Side-chain replacements in a nanobody modelled against RaiA

The starting design was a 112-residue nanobody, modelled against a helix and the neighbouring N-terminal strand of the bacterial ribosome-associated translation inhibitor RaiA. All structures and changes in binding described here were computed, and none was measured. Residues are numbered sequentially along each chain, without an antibody numbering scheme.

Target sequence: MKVTLTTRHFEPTQALKERIDKKLGRLDKFGRIDHLEIILELDGRIRKAELIAKLRHEVLTAKGEDHNIYNAFLIAYRKLEHQLRNYEERITSHHK

Starting nanobody: EVQLVESGGGLVQAGGSLRLSCVASGITVRSSVMAWYRQPPGNERDWVATIYSGGANYADSVKGRFTVSRDNAKNTLYLQMNSLEPEDTATYYCWDAWSNIWGQGTLVTVSS

Modelled complex:
């Protein structure tokens, strides 16, 4: 899949990069995402993550917030993963 | 600070093969999300392939012909291109997701 990644107001550690990069590979295995945009932001004491997945006919978005940036990412990741499973069920149930 | 330098481009006959290299500095290639793009003459940049820590994915037009890999010891990303077609003629770019840095590109010309 095509990936776009933006960080705002912080420099990610190598350990954070490696943890997120592994999860991105797992998302690509769903095989439905043409383009994934990831936005990671430090906003005061809050860490925010947003995932925008562009599928062939649909855009799925998920957000997460936590005091830890990786946990914020995981919250958004799990929401997106759930939406992708629901999308998969819809298209396989409705195609003729 | 982050630099990506592509090499290995050139003129090749249709059906031939090339291996492109992207030497990185200022980042570690190991486990990084990196990609190859290409820009055909007079066209926009097109996505070719993305590599992750656990595998890679490819544009439909290059699946089965192109393979992305990395050599962690040399901090280098590779694109192996087989069964080249005239439509593969482009400037090929290496890209790093976290830095959003591009290389300068390397020209591949595939003749009939």
């Amino acid at each position: 899949m095509k990936v776009t990644l933006t960080t705002r107001h912080f420099e990610p550690t190598q350990a954070l990069k490696e943890r997120i990069d592994k999860k991105l590979g797992r998302l690509d295995k769903f095989g439905r995402i043409d383009h994934l945009e990831i936005i990671l932001e430090l906003d005061g004491r809050i860490r925010k993550a947003e995932l925008i997945a562009k599928l062939r006919h649909e855009v799925l978005t998920a957000k997460g917030e936590d005091h830890n940036i990786y946990n914020a990412f995981l919250i958004a990741y799990r929401k997106l993963e759930h939406q992708l499973r629901n999308y998969e069920e819809r298209i396989t149930s409705h195609h003729k | 600070e982050v630099q990506l330098v592509e090499s290995g481009g050139g003129l090749v006959q249709a059906g031939g093969s090339l291996r492109l290299s992207c030497v990185a500095s200022g980042i570690t290639v190991r486990s990084s999300v990196m990609a190859w793009y290409r820009q055909p003459p007079g066209n926009e940049r097109d996505w070719v392939a993305t590599i992750y820590s656990g595998g890679a994915n490819y544009a439909d037009s290059v699946k089965g012909r192109f393979t992305v890999s990395r050599d962690n010891a040399k901090n280098t990303l590779y694109l192996q291109m087989n069964s080249l077609e005239p439509e593969d003629t482009a400037t090929y770019y290496c890209w790093d997701a976290w830095s959003n840095i591009w290389g300068q590109g390397t020209l591949v010309t595939v003749s009939s």

In CDR1, Arg30 formed a salt bridge with target Glu18, Ser31 lay against the same residue, and Val33 met target Asp21. In CDR2, Tyr52 covered target Leu24, Gly25 and Asp28. Both Tyr52 and Asn57 hydrogen-bonded to that aspartate, while Thr50 bonded to the backbone of target Met1. Framework Tyr37 and Trp47 rested on target Lys2, with Trp47 also reaching Met1. In CDR3, Trp95 touched target Val3, and Trp98 sat among target Leu5, Thr7, Pro12, Lys17, Ile20 and Leu40. Each variant was made from the running best, initially this design, and compared with it.

1. Arg30Met + Ser31Thr + Tyr52Arg + Asn57Pro made predicted binding much weaker, and the starting design was retained. The variant could not be placed reliably on the target. Methionine lacks the charge that had paired with target Glu18, and proline cannot donate the hydrogen bond that Asn57 had made to target Asp28. The ring at position 52 was also gone, leaving several plausible causes.

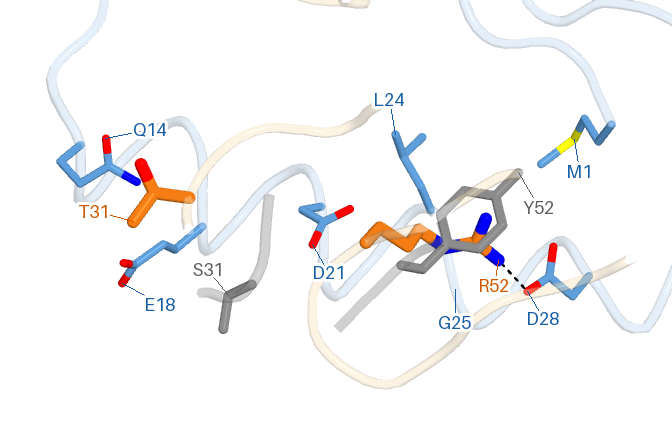
Tyr52Arg and Ser31Thr with target Glu18, Leu24, Gly25 and Asp28; in the close-ups, old side chains are gray, new ones orange and target residues blue. These views use one predicted model apiece and draw its polar contacts as dashes; the text follows the consensus of the predictions, so the two can differ.

2. With Ser32Asp + Trp98Phe, predicted affinity decreased sharply, and neither replacement was kept. No dependable binding position emerged. Ser32 in CDR1 had grazed target Asp21, so an aspartate there may have met charge repulsion. Phenylalanine, although aromatic, may have been too small for the largely nonpolar site that Trp98 had filled between strand and helix.

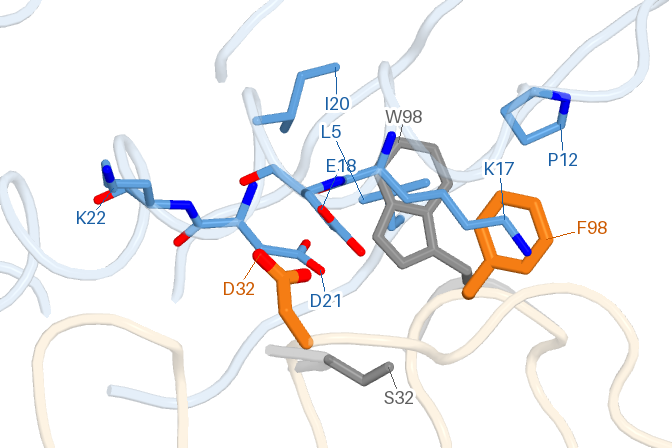
Trp98Phe and Ser32Asp, laid onto the earlier pose, with target Leu5, Pro12, Ile20 and Asp21.

3. Tyr52Met + Trp98Ile caused the modelled interface to deteriorate severely, and the pair was discarded. The arrangement of the complex became uncertain. Both new side chains were hydrophobic, but neither offered a broad, flat ring for the target surfaces around Leu24 and Ile20. Greasiness alone appeared insufficient at one or both positions.

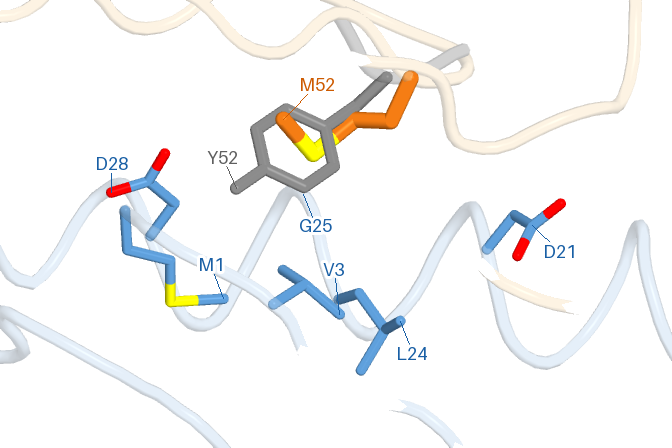
Tyr52Met, laid onto the earlier pose, with target Leu24, Gly25 and Asp28.

4. For Tyr52Phe + Ser53Ala + Asn57Gly + Ala97Asp, predicted binding was far weaker, leaving the running best unchanged. The model settled on no trustworthy complex. The CDR2 replacements removed both groups that had hydrogen-bonded to target Asp28, along with the serine hydroxyl near target Lys22. In CDR3, aspartate put a charge where alanine had brushed target Leu5, which was probably also unfavorable.

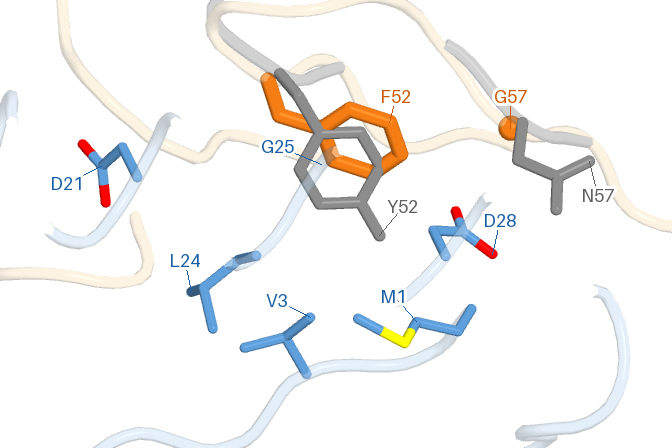
Tyr52Phe and Asn57Gly, laid onto the earlier pose, with target Leu24, Gly25 and Asp28.

5. Arg30Pro + Tyr52Phe decreased predicted affinity and was not carried forward. Pro30 made no lasting contact in place of the salt bridge to target Glu18. Phe52 stayed against target Leu24 and Gly25 and reached Met1 and Val3, but lost Asp28. Binder Asn57 gained contact with target Met1, including a backbone hydrogen bond. Phenylalanine could evidently occupy the site, and the cost may have come from the missing hydroxyl, the missing salt bridge or both.

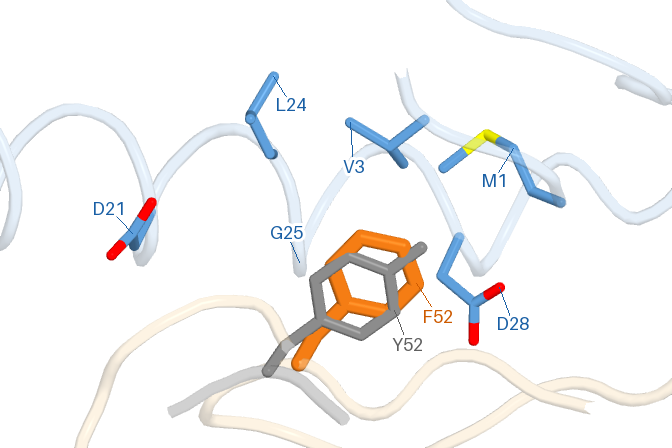
Tyr52Phe with target Met1, Val3, Leu24, Gly25 and Asp28.

6. Ser31Thr + Gly54Glu increased predicted affinity, and this variant became the running best. Thr31 lay against target Glu18, as serine had. Gly54 in CDR2 had made no steady contact, whereas glutamate just reached target Lys29. Attraction between these opposite charges may have helped, although the contact was light and the two replacements were not tested separately.

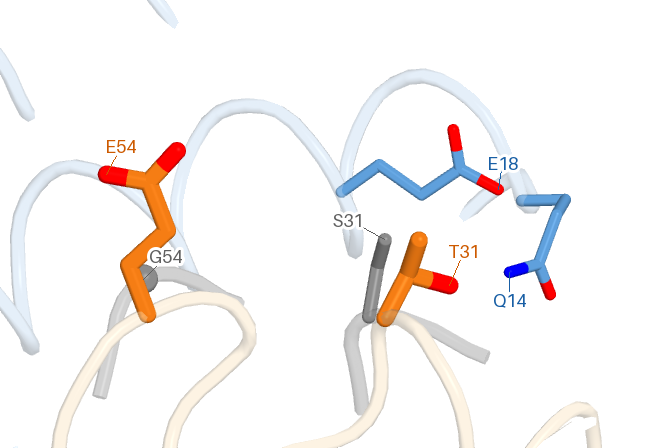
Ser31Thr and Gly54Glu, shown with target Gln14 and Glu18.

7. After Val33Arg + Tyr52Asn, the modelled interface deteriorated greatly, and the variant was dropped. Its position on the target was unresolved. Arginine might in principle pair with target Asp21, but it could have been too long for the space valine had occupied there. Asparagine retained hydrogen-bonding ability at position 52 while giving up the ring that had covered target Leu24 and Gly25.

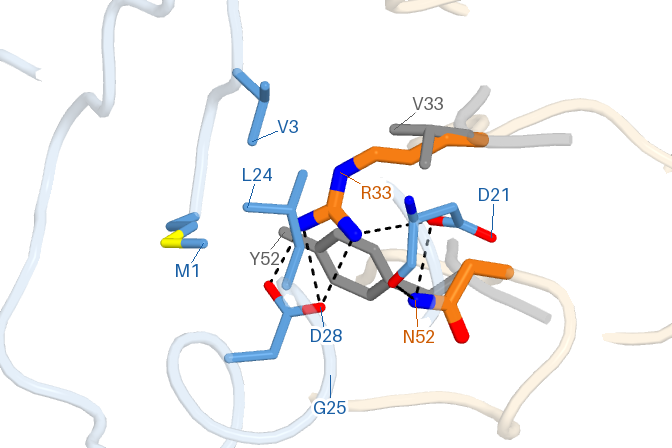
Tyr52Asn and Val33Arg with target Asp21, Leu24, Gly25 and Asp28.

8. Thr31Val + Thr50Pro + Tyr52Leu + Asn57Pro gave much weaker predicted binding, so variant 6 remained the running best. No credible docking was obtained. Valine removed a hydroxyl beside target Glu18, and the CDR2 replacements removed the side chains that had hydrogen-bonded to target Met1 and Asp28. The prolines may also have distorted the binder's backbone.

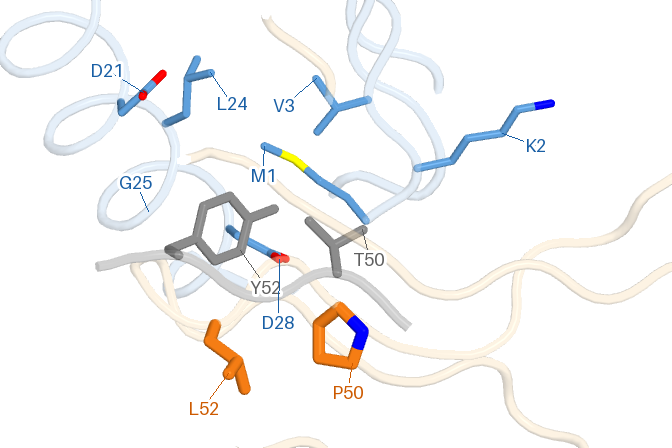
Tyr52Leu and Thr50Pro, laid onto the earlier pose, with target Met1, Leu24 and Asp28.

9. With Met34Leu + Ala97Leu, the modelled interface improved, and both replacements were carried forward. Position 34 in CDR1 made no steady target contact before or after. Ala97 had only skimmed target Leu5, whereas leucine lay along Val3, Thr4 and Leu5. Fuller coverage of this largely nonpolar strand was the likelier explanation, though an indirect effect of Leu34 could not be excluded.

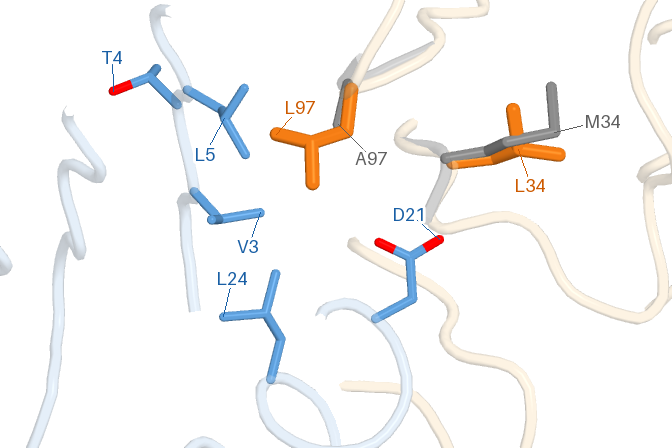
Ala97Leu and Met34Leu with target Val3, Thr4 and Leu5.

10. Thr28Ser + Thr31Asn + Ala56Pro + Asn57Ser strengthened predicted binding and became the running best. Binder position 28 stayed clear of the target, Asn31 lightly touched target Glu18 and Asp21, and Pro56 came within reach of target Asp28. Ser57 hydrogen-bonded to both Asp28 and the Met1 backbone of the target. Tyr52 exchanged its bond to Asp28 for one to that backbone and gained contact with target Met1 and Val3, while Thr50 lost its Met1 bond. The smaller serine may have allowed CDR2 to settle across helix and N-terminus, but no replacement could be credited alone.

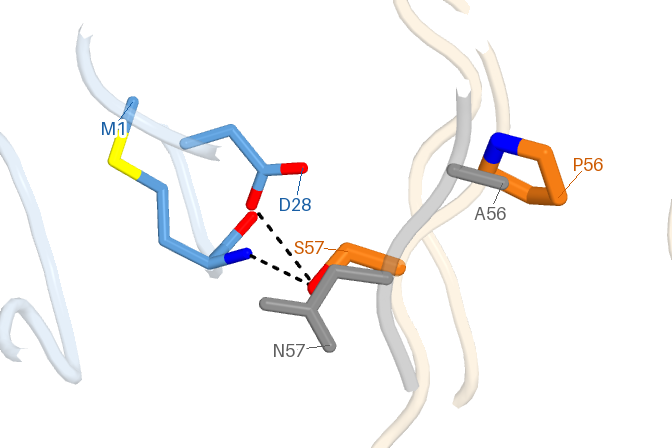
Asn57Ser and Ala56Pro with target Met1 and Asp28.

11. Tyr52Leu + Leu97Arg produced a large decrease in predicted affinity and was set aside. The binder no longer had a well-defined placement. Leucine could not supply the hydrogen bond from Tyr52 to the target Met1 backbone, and arginine brought a charge to the strand surface at target Val3 and Leu5. Either mismatch could have contributed.

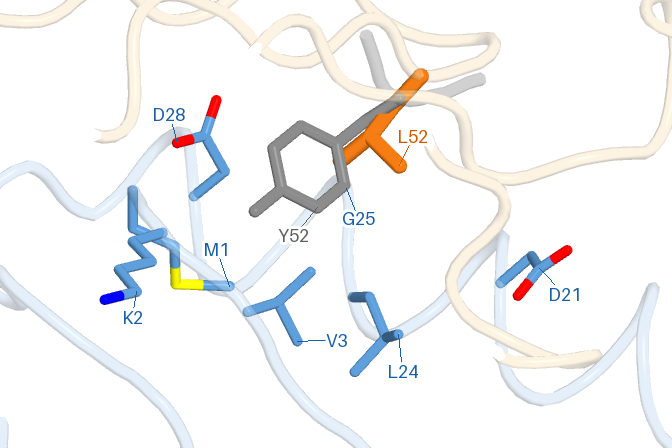
Tyr52Leu, laid onto the earlier pose, with target Met1, Val3, Leu24 and Asp28.

12. For Tyr52Asp + Glu54His + Ser57Asn + Trp95Leu, predicted binding was far weaker, and nothing was retained. The modelled complex was too uncertain to assign contacts. In the running best, Glu54 had by now formed a salt bridge with target Lys29, which histidine could not reproduce. Asp52 may have been repelled by target Asp28. The other replacements altered the bridging Ser57 and a tryptophan that had only grazed target Val3 and Thr4.

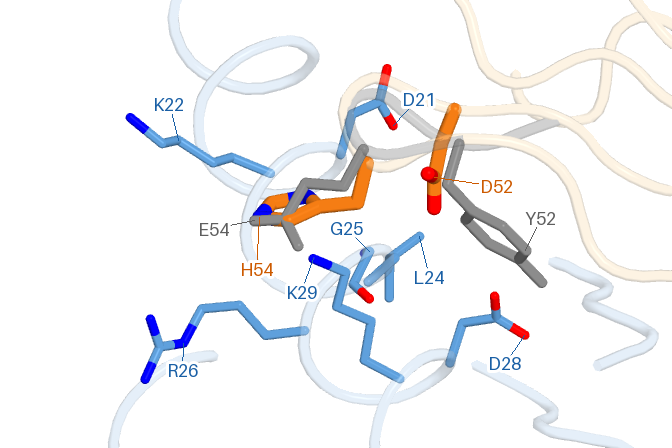
Tyr52Asp and Glu54His, laid onto the earlier pose, with target Leu24, Asp28 and Lys29.

13. Asn31Arg + Tyr52Val decreased predicted affinity greatly and was not adopted. Arg31 formed a salt bridge with target Glu18, binder Thr50 regained its bond to the target Met1 backbone, and Trp98 pressed against target Asp21. Val52, however, reached only target Gly25 and Asp28, losing Met1, Val3 and Leu24. The gains apparently did not compensate for shortening the side chain that had spanned helix and strand.

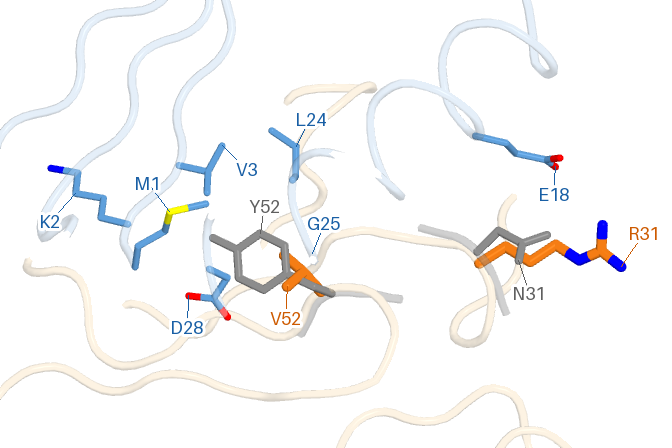
Tyr52Val and Asn31Arg with target Met1, Val3, Glu18, Leu24 and Asp28.

14. Under Val33Lys + Ser53Tyr + Leu97Ile + Trp98Ile, the modelled interface deteriorated badly, and variant 10 was kept. No reliable binding mode was found. Lysine and tyrosine added bulk beside target Asp21, and Ile97 changed the shape presented to the target strand. Ile98 lacked both the large ring of tryptophan and its NH, which in the running best hydrogen-bonded to target Asp21. The effects could not be separated.

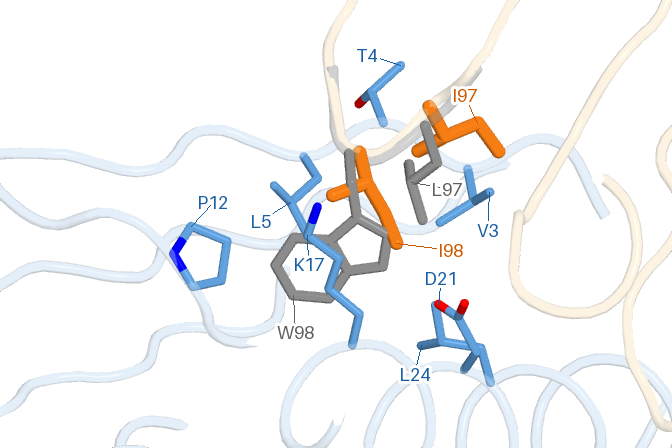
Trp98Ile and Leu97Ile, laid onto the earlier pose, with target Val3, Leu5, Pro12 and Asp21.

15. Tyr52Val + Ser53Ile left predicted binding much weaker, and the running best stood. Ile53 lay more fully against target Asp21 and Lys22 than serine had, Glu54 gained target Gly25, and Thr50 again bonded to the target Met1 backbone. Val52 once more touched only target Gly25 and Asp28. The same lost contacts and a similar outcome in variant 13, with a different accompanying replacement, pointed to the loss of tyrosine as the main cause.

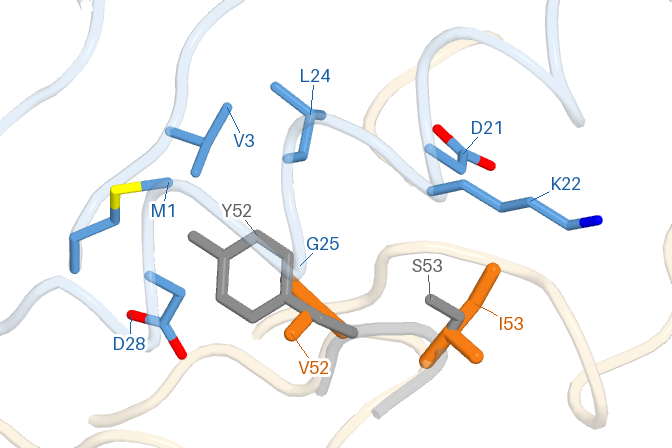
Tyr52Val and Ser53Ile with target Asp21, Lys22, Gly25 and Asp28.

16. With Glu54Gln + Ser57Asn + Leu97Ser + Trp98Tyr, predicted affinity fell steeply, and the variant was discarded. The binder adopted a different pose. Tyr98 lay against target Arg26 and Lys29, away from the tryptophan's site, and Ser97 left the strand to skim the helix. Gln54 moved from target Lys29 to Met1 and Lys2, making a backbone-to-backbone hydrogen bond with Met1, while Asn57 bonded to the target Val3 backbone. Loss of the CDR3 anchors and the salt bridge may together have released the original arrangement.

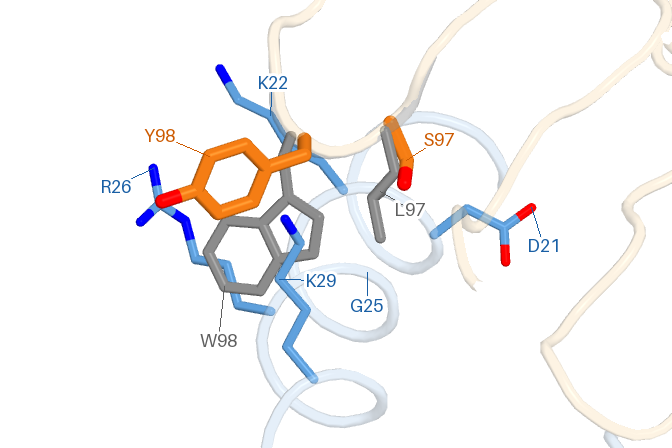
Trp98Tyr and Leu97Ser, with the old binder laid onto the new pose, beside target Asp21, Gly25, Arg26 and Lys29.

17. Val33Arg + Leu97Ala made predicted binding far weaker and was not kept. The binder could not be positioned with any certainty. Alanine gave up the leucine's reach along target Val3, Thr4 and Leu5, but earlier designs had docked with Ala97. Suspicion therefore fell mainly on Arg33, which may have crowded the interface at target Asp21.

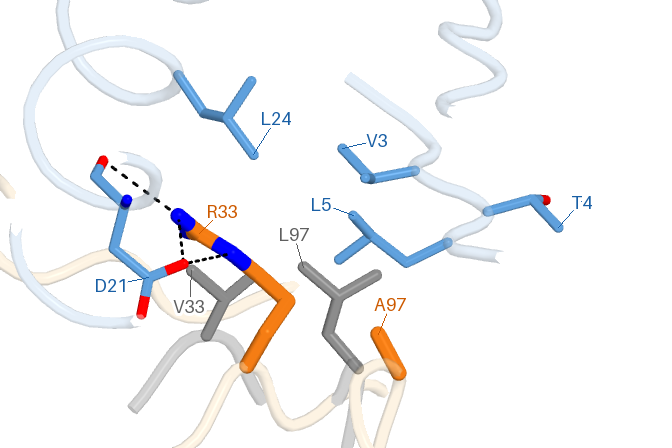
Val33Arg and Leu97Ala with target Val3, Leu5 and Asp21.

18. Asn31Trp + Thr50Val lowered predicted affinity, and neither replacement was carried forward. Trp31 rested more firmly on target Glu18 than asparagine had, and Trp98 gained packing against target Asp21. Val50, like threonine, touched the target only lightly. Tyr52, although unchanged, lost target Met1 and Val3 and returned to hydrogen-bonding with Asp28. This reversal of the shift seen in variant 10 may have explained the decrease.

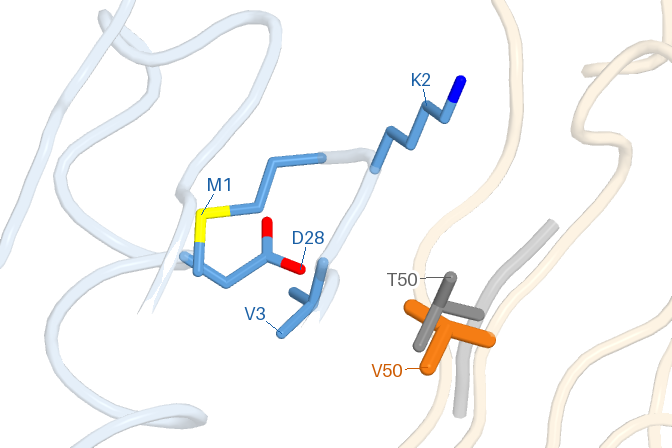
Thr50Val with target Met1, Lys2, Val3 and Asp28.

19. Thr50Gly + Tyr52Lys caused a severe deterioration of the modelled interface and was discarded. No convincing complex was obtained. Glycine removed a side chain that had brushed target Met1, Lys2 and Val3, and may have loosened CDR2. Lysine offered a charge complementary to target Asp28, but was probably a poor substitute for a ring lying across target Val3, Leu24 and Gly25.

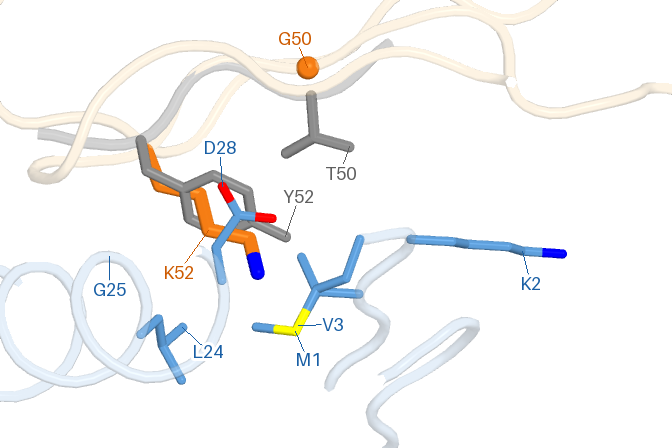
Tyr52Lys and Thr50Gly, laid onto the earlier pose, with target Met1, Val3, Leu24 and Asp28.

Variant 10 was the best design overall, with a confidently modelled interface and much stronger predicted binding than the start. It carried Thr28Ser + Ser31Asn + Met34Leu + Gly54Glu + Ala56Pro + Asn57Ser + Ala97Leu, accumulated through variants 6, 9 and 10.

Final nanobody: EVQLVESGGGLVQAGGSLRLSCVASGISVRNSVLAWYRQPPGNERDWVATIYSEGPSYADSVKGRFTVSRDNAKNTLYLQMNSLEPEDTATYYCWDLWSNIWGQGTLVTVSS

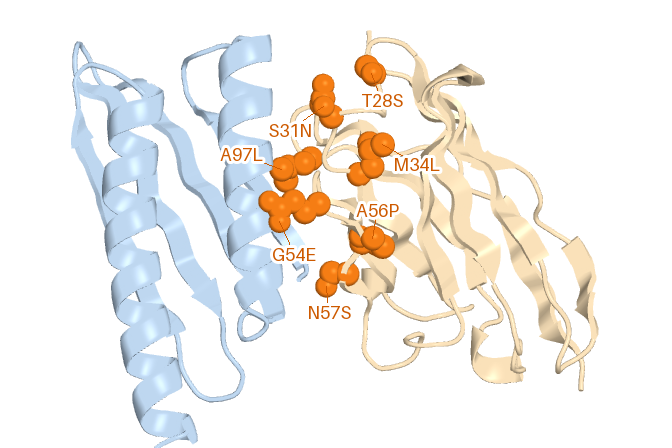
The whole final complex, with the target pale blue, the binder pale orange and side chains that differ from the start as orange spheres.

The predictions favored a binder that held the target's helix and N-terminal strand together with two large aromatic side chains. Trp98 filled the site around target Leu5, Pro12, Ile20 and Leu40 and hydrogen-bonded to Asp21. Tyr52 stretched from target Leu24 and Gly25 to Val3, with a hydrogen bond to the Met1 backbone. Every variant that replaced either had weaker predicted binding, although each also carried other replacements.

Around these anchors, the predictions favored leucine at binder position 97 for the nonpolar strand, an acidic side chain at 54 for target Lys29, and a small hydrogen-bonding serine at 57 to link target Met1 and Asp28. Compact Val33 remained against target Asp21, and framework Tyr37 and Trp47 covered the target's N-terminus. The models argued against smaller or non-aromatic side chains at 52 and 98, long basic ones at 33, charge at 97 and proline at 57. Added contacts with target Glu18 or Lys22 did not make up for loosening the hold of Tyr52 on the strand.